User: A tyrosine near the target's C-terminus offers both an aromatic ring and a hydrogen-bonding hydroxyl. How does this nanobody meet it?

The target, a YugN-like family protein from Allobacillus: MKIENKNFDGTVIHQEPLTHIMEKNGFVLGSQWDYERMTFDYKMNSTLKNVTYYLRVAGEAIEGDVDFKSAVIRLKEPYLGTHYYPHGVEYGEDEEYPQQILDKVDRVVKKLGEDLQKYKENNQ

The starting nanobody: QVQLVESGGGLVQAGGSLRLSCTASGRSISRAEVAWFRQAPGKEREFLATVSPNWIYTYYMDSVKGRFTISRDKGKNTVYLQMDSLKPEDTAVYYCTALYNGGGPKIYWGQGTQVTVSS

The two are predicted to dock like this:
Amino acid sequence: MKIENKNFDGTVIHQEPLTHIMEKNGFVLGSQWDYERMTFDYKMNSTLKNVTYYLRVAGEAIEGDVDFKSAVIRLKEPYLGTHYYPHGVEYGEDEEYPQQILDKVDRVVKKLGEDLQKYKENNQ
Amino acid sequence: QVQLVESGGGLVQAGGSLRLSCTASGRSISRAEVAWFRQAPGKEREFLATVSPNWIYTYYMDSVKGRFTISRDKGKNTVYLQMDSLKPEDTAVYYCTALYNGGGPKIYWGQGTQVTVSS
Repeated sequence: MKIENKNFDGTVIHQEPLTHIMEKNGFVLGSQWDYERMTFDYKMNSTLKNVTYYLRVAGEAIEGDVDFKSAVIRLKEPYLGTHYYPHGVEYGEDEEYPQQILDKVDRVVKKLGEDLQKYKENNQ
Repeated sequence: QVQLVESGGGLVQAGGSLRLSCTASGRSISRAEVAWFRQAPGKEREFLATVSPNWIYTYYMDSVKGRFTISRDKGKNTVYLQMDSLKPEDTAVYYCTALYNGGGPKIYWGQGTQVTVSS
């Protein structure tokens, strides 16, 4: 499920301030990375034992190298997915989410979007 | 077009100080995220520090934190890198960058200035 917010898709930022902003907002750098991509995950618990929800923010390096912490990252739209133990994360338009999760996602994305805007804003 | 010109490099003894300048023409530097990089011979380009366009947020790599300081002069469209307690391993070509978000993402690089720290 893609989450629309104007402060994400196409925003460019250096890797280090991006990482700081994401971690301040409760995101963790995902275990799968390479020199061209970064993925940050916000984990949300479920009342169901084998179900975990993830809000993901991905970005691609448009310059530099993620391994050397020199990258300029272009962000993509956040997306919400479900991890079904042991089957993995489901990402699809027909996934259903509890309203409590959708409300949490809205709050988290709004706050993170505001922090990204504050970082990049130029008060004219 | 935006042009960036670094200056203030040179030869300095270990423990000494230098102030690098990054002067922009064509566009205001205060609309960009400004970063400093360096590259030693045979090594990958290394990110050092950056400052947000509104100058509220600054970030330094651990290798330079406490020794290097970013500042600016808005009237001169110039960003500075004050480098204190210099070490031989700081020897490199130093670059500034300006990263703009408006009108699509654009990044500009200066030509670089040499810093040499003798022991």

Advisor: That is target Tyr119, touched by binder Glu33, Ser52, Tyr57 and Tyr59. The binder's framework covers target His14, while CDR3 lies over target Val12. Numbering is sequential along each chain, not by an antibody scheme. Every structure and binding effect here is a model's prediction, with no assay behind it.

User: Could P53M with N54R give the binder a tighter predicted hold?

Advisor: No, the predicted hold is far looser. In the starting CDR2, Pro53 rests against target Lys120 and Asn54 hydrogen-bonds to the backbone of target Lys118. The variant has no reliable placement, so its contacts are unknown. Two long side chains may fit this turn poorly.

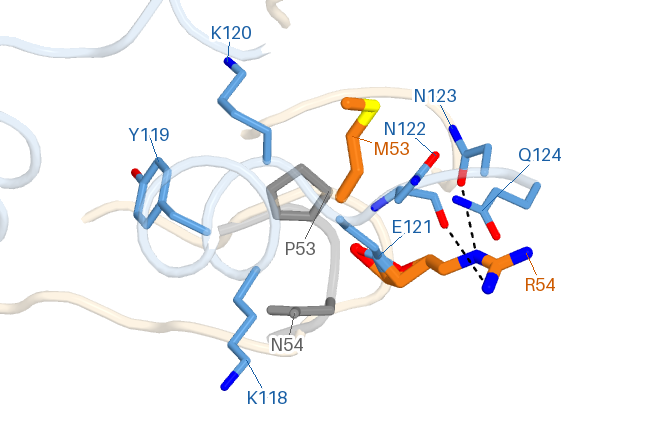
P53M and N54R beside target Lys118 through Gln124, with old side chains gray, new ones orange and target residues blue. Each close-up shows one of several predicted models, with close polar atoms joined by dashes; the text goes by what most predictions agree on, which may be fewer bonds.

User: What does S52N with P53R do to modelled affinity?

Advisor: It sharply reduces modelled affinity. Binder Ser52 and Pro53 originally touch target Tyr119 and Lys120, respectively. No dependable pose emerges for their replacements, and neither swap can be blamed alone.

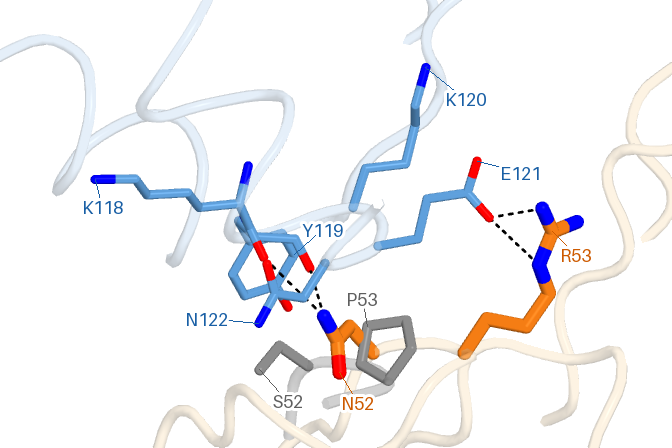
S52N and P53R beside target Lys118 through Asn122.

User: Could P53S with P105V boost predicted binding?

Advisor: No, binding is expected to weaken. The binder's prolines lie against target Lys120 and Val12, and without them its position is uncertain. Proline restricts the backbone, so these swaps may loosen CDR2, CDR3 or both.

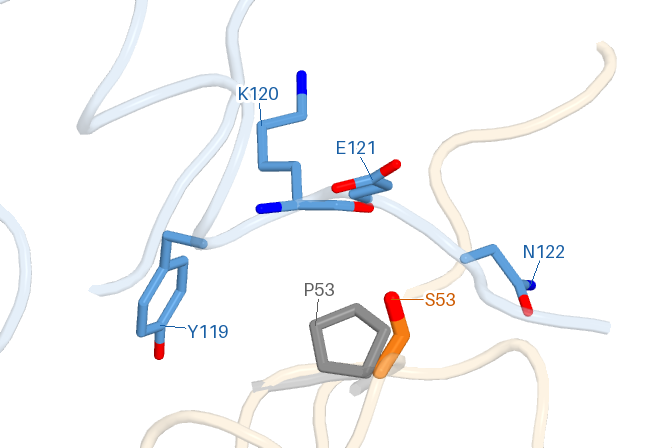
P53S near target Tyr119 through Asn122.

User: Would the R31N design bind better or worse than the start in the model?

Advisor: Better, by prediction, and it becomes the current lead. In CDR1, Arg31 simply leans on target Asn122, whereas Asn31 keeps that contact and adds a hydrogen bond. A short amide plausibly pairs more neatly with another amide.

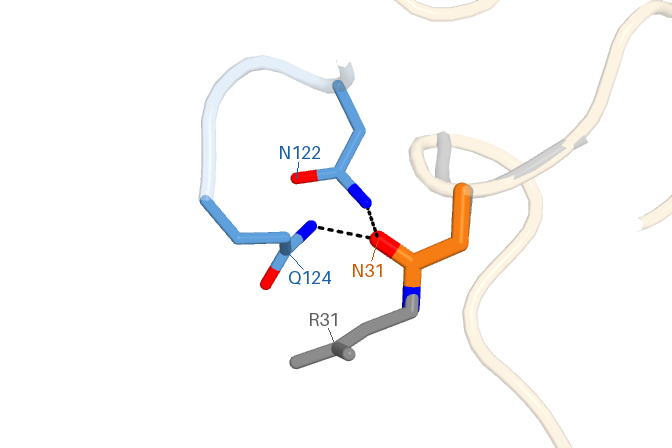
R31N near target Asn122 and Gln124.

User: Is the design adding S52N and N54D a poorer predicted binder than the current lead?

Advisor: No, it is a better predicted binder, and both swaps carry forward. Binder Asn52 keeps serine's contact with target Tyr119 and adds hydrogen bonds to the target backbone at Lys118 and Tyr119. Binder residue 54 trades bonds to target Lys118 and Glu121 for bonds to Asn123 and Gln124, although binder Asn31 loses its bond to target Asn122. Short polar groups seem to suit this tail, but the swaps' contributions cannot be separated.

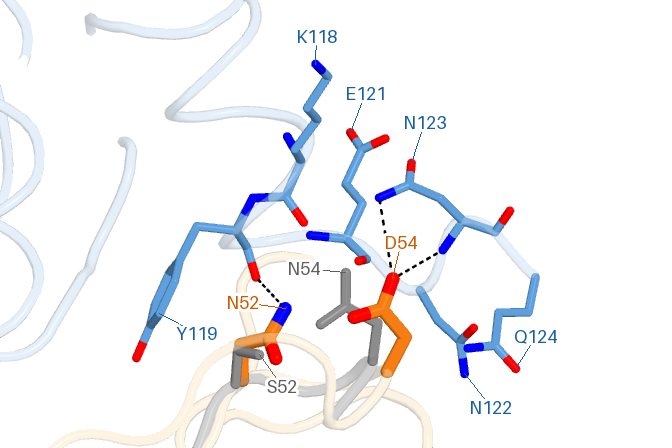
S52N and N54D near target Lys118, Tyr119 and Glu121 through Gln124.

User: What happens to computed affinity when I56T and N101Q are introduced?

Advisor: Computed affinity rises, making this the current lead. Binder Gln101 retains asparagine's bond to the target Val12 backbone and its contact with target Lys120, and now also packs against Val12. Binder residue 56 only grazes the target before and after. Glutamine's extra methylene may help, though its effect is not isolated.

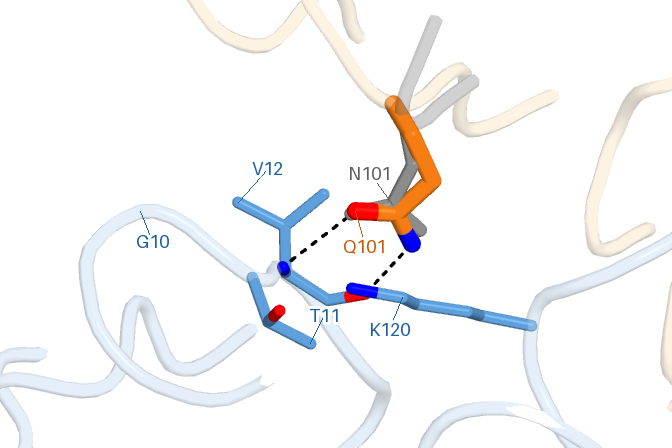
N101Q near target Gly10, Thr11, Val12 and Lys120.

User: Could D54G tighten the modelled hold?

Advisor: No, the modelled hold stays similar, so the current lead keeps Asp54. That aspartate touches target Asn122 and bonds to the Asn123 backbone. Glycine instead uses its own backbone to bond to target Glu121 and Gln124, which may compensate.

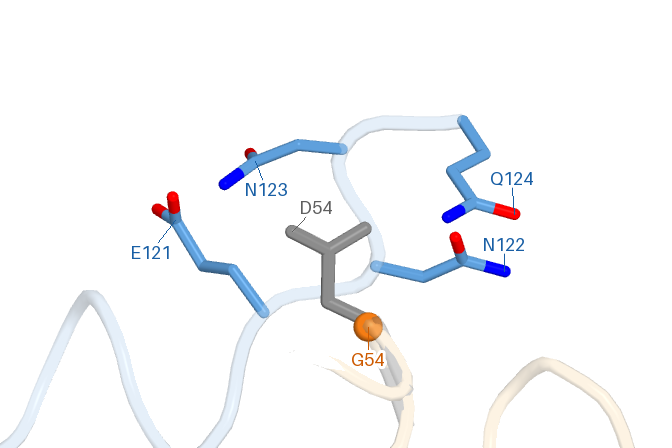
D54G beside target Glu121 through Gln124.

User: What does Q101T do to predicted affinity?

Advisor: It greatly reduces predicted affinity, leaving no trustworthy pose. Binder Gln101 reaches both Val12 and Lys120 on the target, and the shorter, branched threonine may be unable to span them.

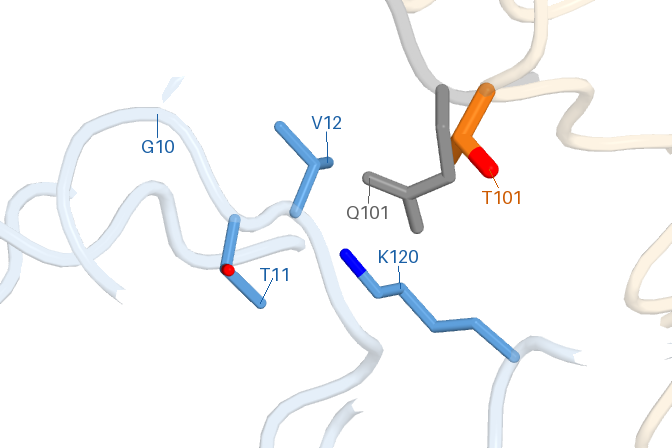
Q101T near target Val12 and Lys120.

User: Could Y57R with Y100H boost computed binding?

Advisor: No, computed binding drops steeply. Binder Tyr57 lies against target Tyr119, while binder Tyr100 only brushes target Val12. Losing the aromatic pairing is a plausible cause, but with two swaps and no settled pose, that remains a guess.

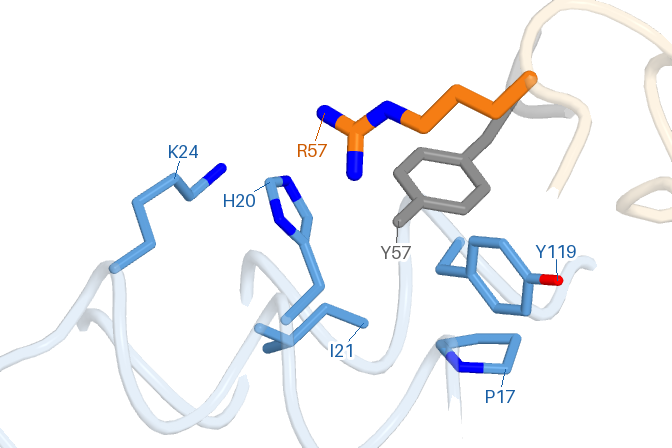
Y57R near target Pro17, His20 and Tyr119.

User: Is D54Y with I107F expected to bind better or worse than the current lead?

Advisor: Far worse, the model predicts. Binder Asp54 sits against the target's tail, and binder Ile107 fits against target Ile62, Glu63 and Val72. Aromatic rings might crowd either spot, though the variant cannot be placed reliably enough to tell.

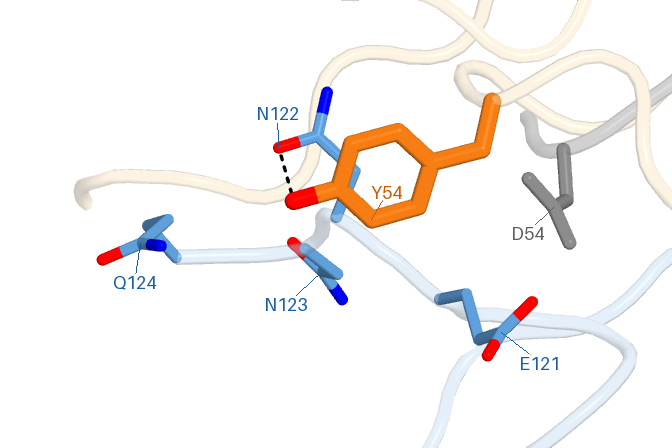
D54Y beside target Glu121 through Gln124.

User: Does P53G with Y100W make a poorer predicted binder?

Advisor: Yes, a much poorer one in the model, with no credible pose. Glycine removes the ring touching target Lys120 and Asn122, and tryptophan adds bulk where binder Tyr100 hardly meets target Val12. Either could be responsible.

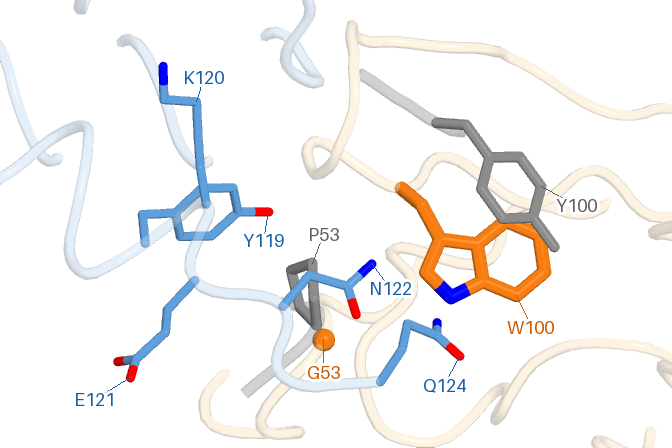
P53G and Y100W with target Tyr119, Lys120 and Asn122.

User: What happens to modelled affinity with L99F?

Advisor: Modelled affinity falls steeply. Binder Leu99 nestles against target Val12, Ile13 and Val72. Phenylalanine is also hydrophobic but yields no reliable pose, suggesting that this patch needs leucine's size and shape as well as its oily character.

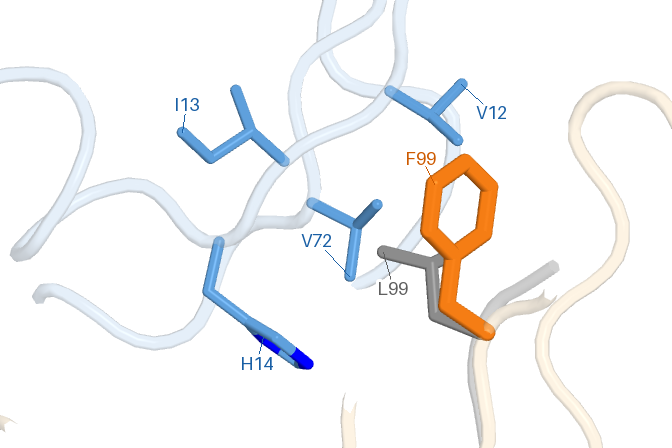
L99F laid onto the earlier design's pose, near target Val12, Ile13, His14 and Val72.

User: Could P53T give a tighter computed hold?

Advisor: No, the computed hold is much looser. Binder Thr53 keeps proline's contact with target Asn122 and replaces packing against target Lys120 with a hydrogen bond to its backbone. These contacts hardly explain the loss. Proline's rigidity may be what matters, which fits every design that replaces Pro53.

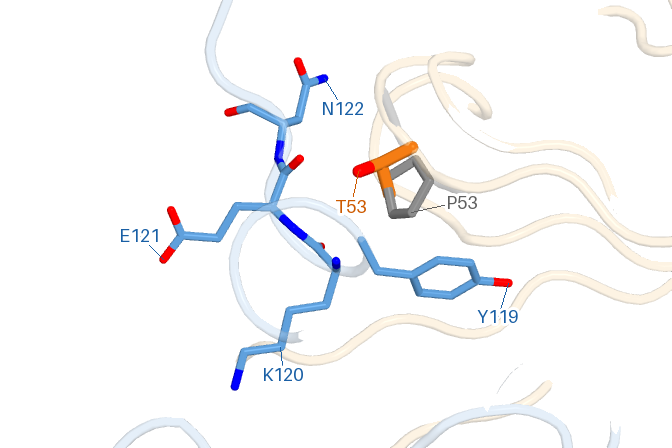
P53T beside target Tyr119 through Asn122.

User: What does N52S with P105A do to expected affinity?

Advisor: It reduces expected affinity. Binder Ser52 still touches target Tyr119 but lacks asparagine's bond to its backbone. Binder Ala105 keeps proline's contact with target Val12 but loses Ile62. Binder Glu33 also exchanges its bond to target Tyr119 for one to His14, so the cost may be spread across several sites.

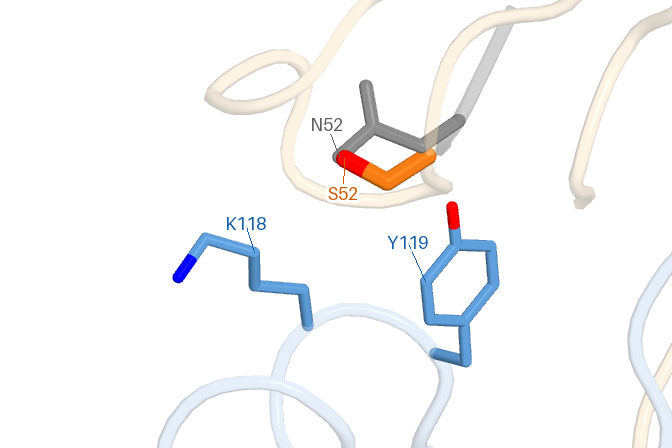
N52S beside target Lys118 and Tyr119.

User: Could D54S with Y59N boost modelled binding?

Advisor: No, modelled binding weakens. Binder Ser54 only skims the target's tail, losing aspartate's bond to target Asn123. Binder Tyr59 covers target Glu16 and Pro17, whereas asparagine scarcely reaches Glu16. Both smaller residues give up contact.

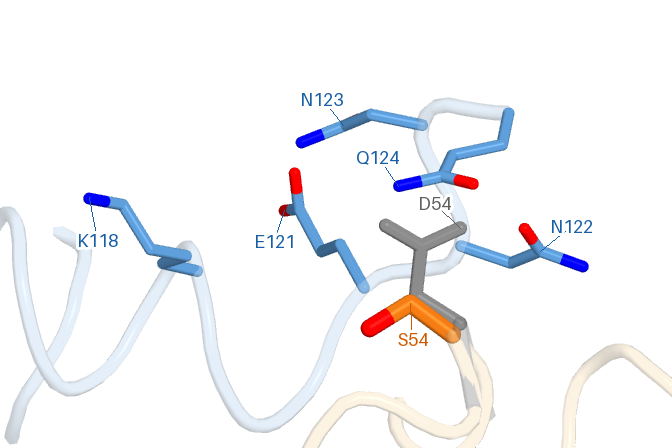
D54S near target Lys118 and Glu121 through Gln124.

User: Would N31S with Y59N bind better or worse than the current lead in the model?

Advisor: Far worse, by prediction. Binder residue 31 only grazes target Asn122 either way, while Y59N again gives up packing against target Glu16 and Pro17. That shared loss suggests the ring matters, but the contacts do not clearly explain why this pair costs more.

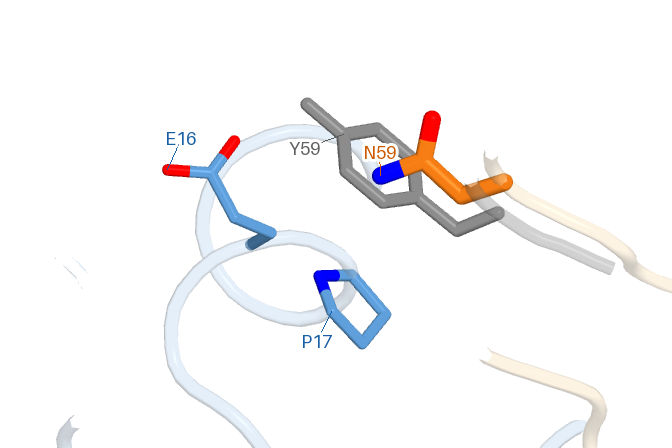
Y59N beside target Glu16 and Pro17.

User: Is the Q101D design a poorer predicted binder than the current lead?

Advisor: Yes, it is predicted to be far poorer. Binder Asp101 keeps glutamine's contacts with target Val12 and Lys120 and even adds a salt bridge to the lysine, so the contacts don't explain the result. Stripping water from a charged group may cost more than the bridge returns.

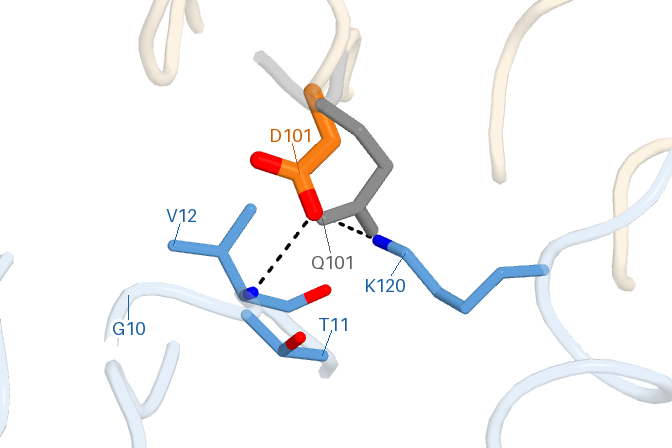
Q101D near target Val12 and Lys120.

User: What happens to computed affinity when L99D is introduced?

Advisor: Computed affinity falls sharply, and no dependable pose remains. Aspartate puts a charge where binder Leu99 meets target Val12, Ile13 and Val72, whose side chains offer it no polar partner. Together with L99F, this suggests that both chemistry and shape count here.

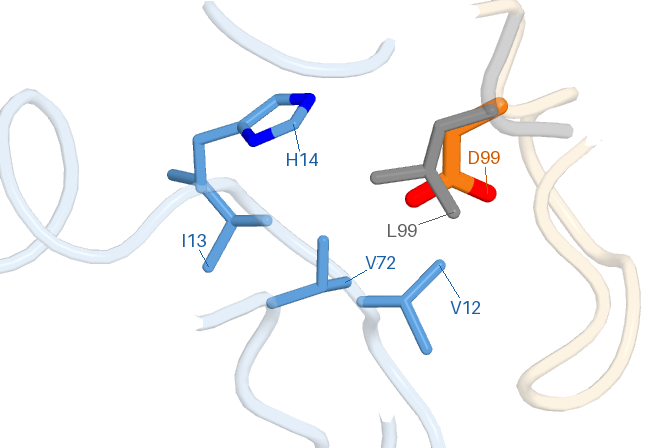
L99D laid onto the earlier design's pose, near target Val12, Ile13, His14 and Val72.

User: Which design comes out best overall?

Advisor: The one carrying R31N, S52N, N54D, I56T and N101Q. It is predicted to bind far better than the start, with moderate confidence in its interface.

Its sequence: QVQLVESGGGLVQAGGSLRLSCTASGRSISNAEVAWFRQAPGKEREFLATVNPDWTYTYYMDSVKGRFTISRDKGKNTVYLQMDSLKPEDTAVYYCTALYQGGGPKIYWGQGTQVTVSS

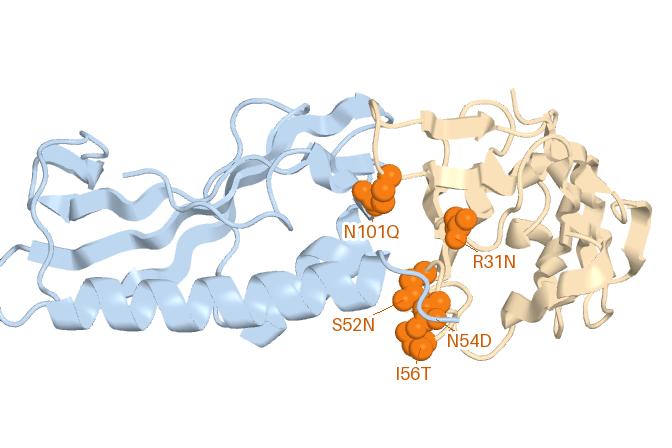
The final complex, with the target pale blue, the binder pale orange and side chains that differ from the start as orange spheres.

User: What does this target want from a binder?

Advisor: Around target Val12, the predictions favor an aliphatic binder Leu99 and a long, neutral Gln101. Along the target's C-terminal stretch, they favor a rigid binder Pro53 flanked by short polar residues, Asn52 and Asp54, although glycine serves about as well at 54. At binder position 31, asparagine is preferred to arginine.

Binder Tyr57 and Tyr59 appear worth keeping against target Tyr119 and Pro17, as do binder Pro105 and Ile107 against target Ile62, though that evidence comes from paired swaps. Binder Glu33, Phe37 and Phe47 cover target His14 but remain untested.

The predictions disfavor replacing binder Pro53, putting phenylalanine or aspartate at 99, and shortening Gln101 to threonine or aspartate, even when a swap offers a new hydrogen bond or salt bridge.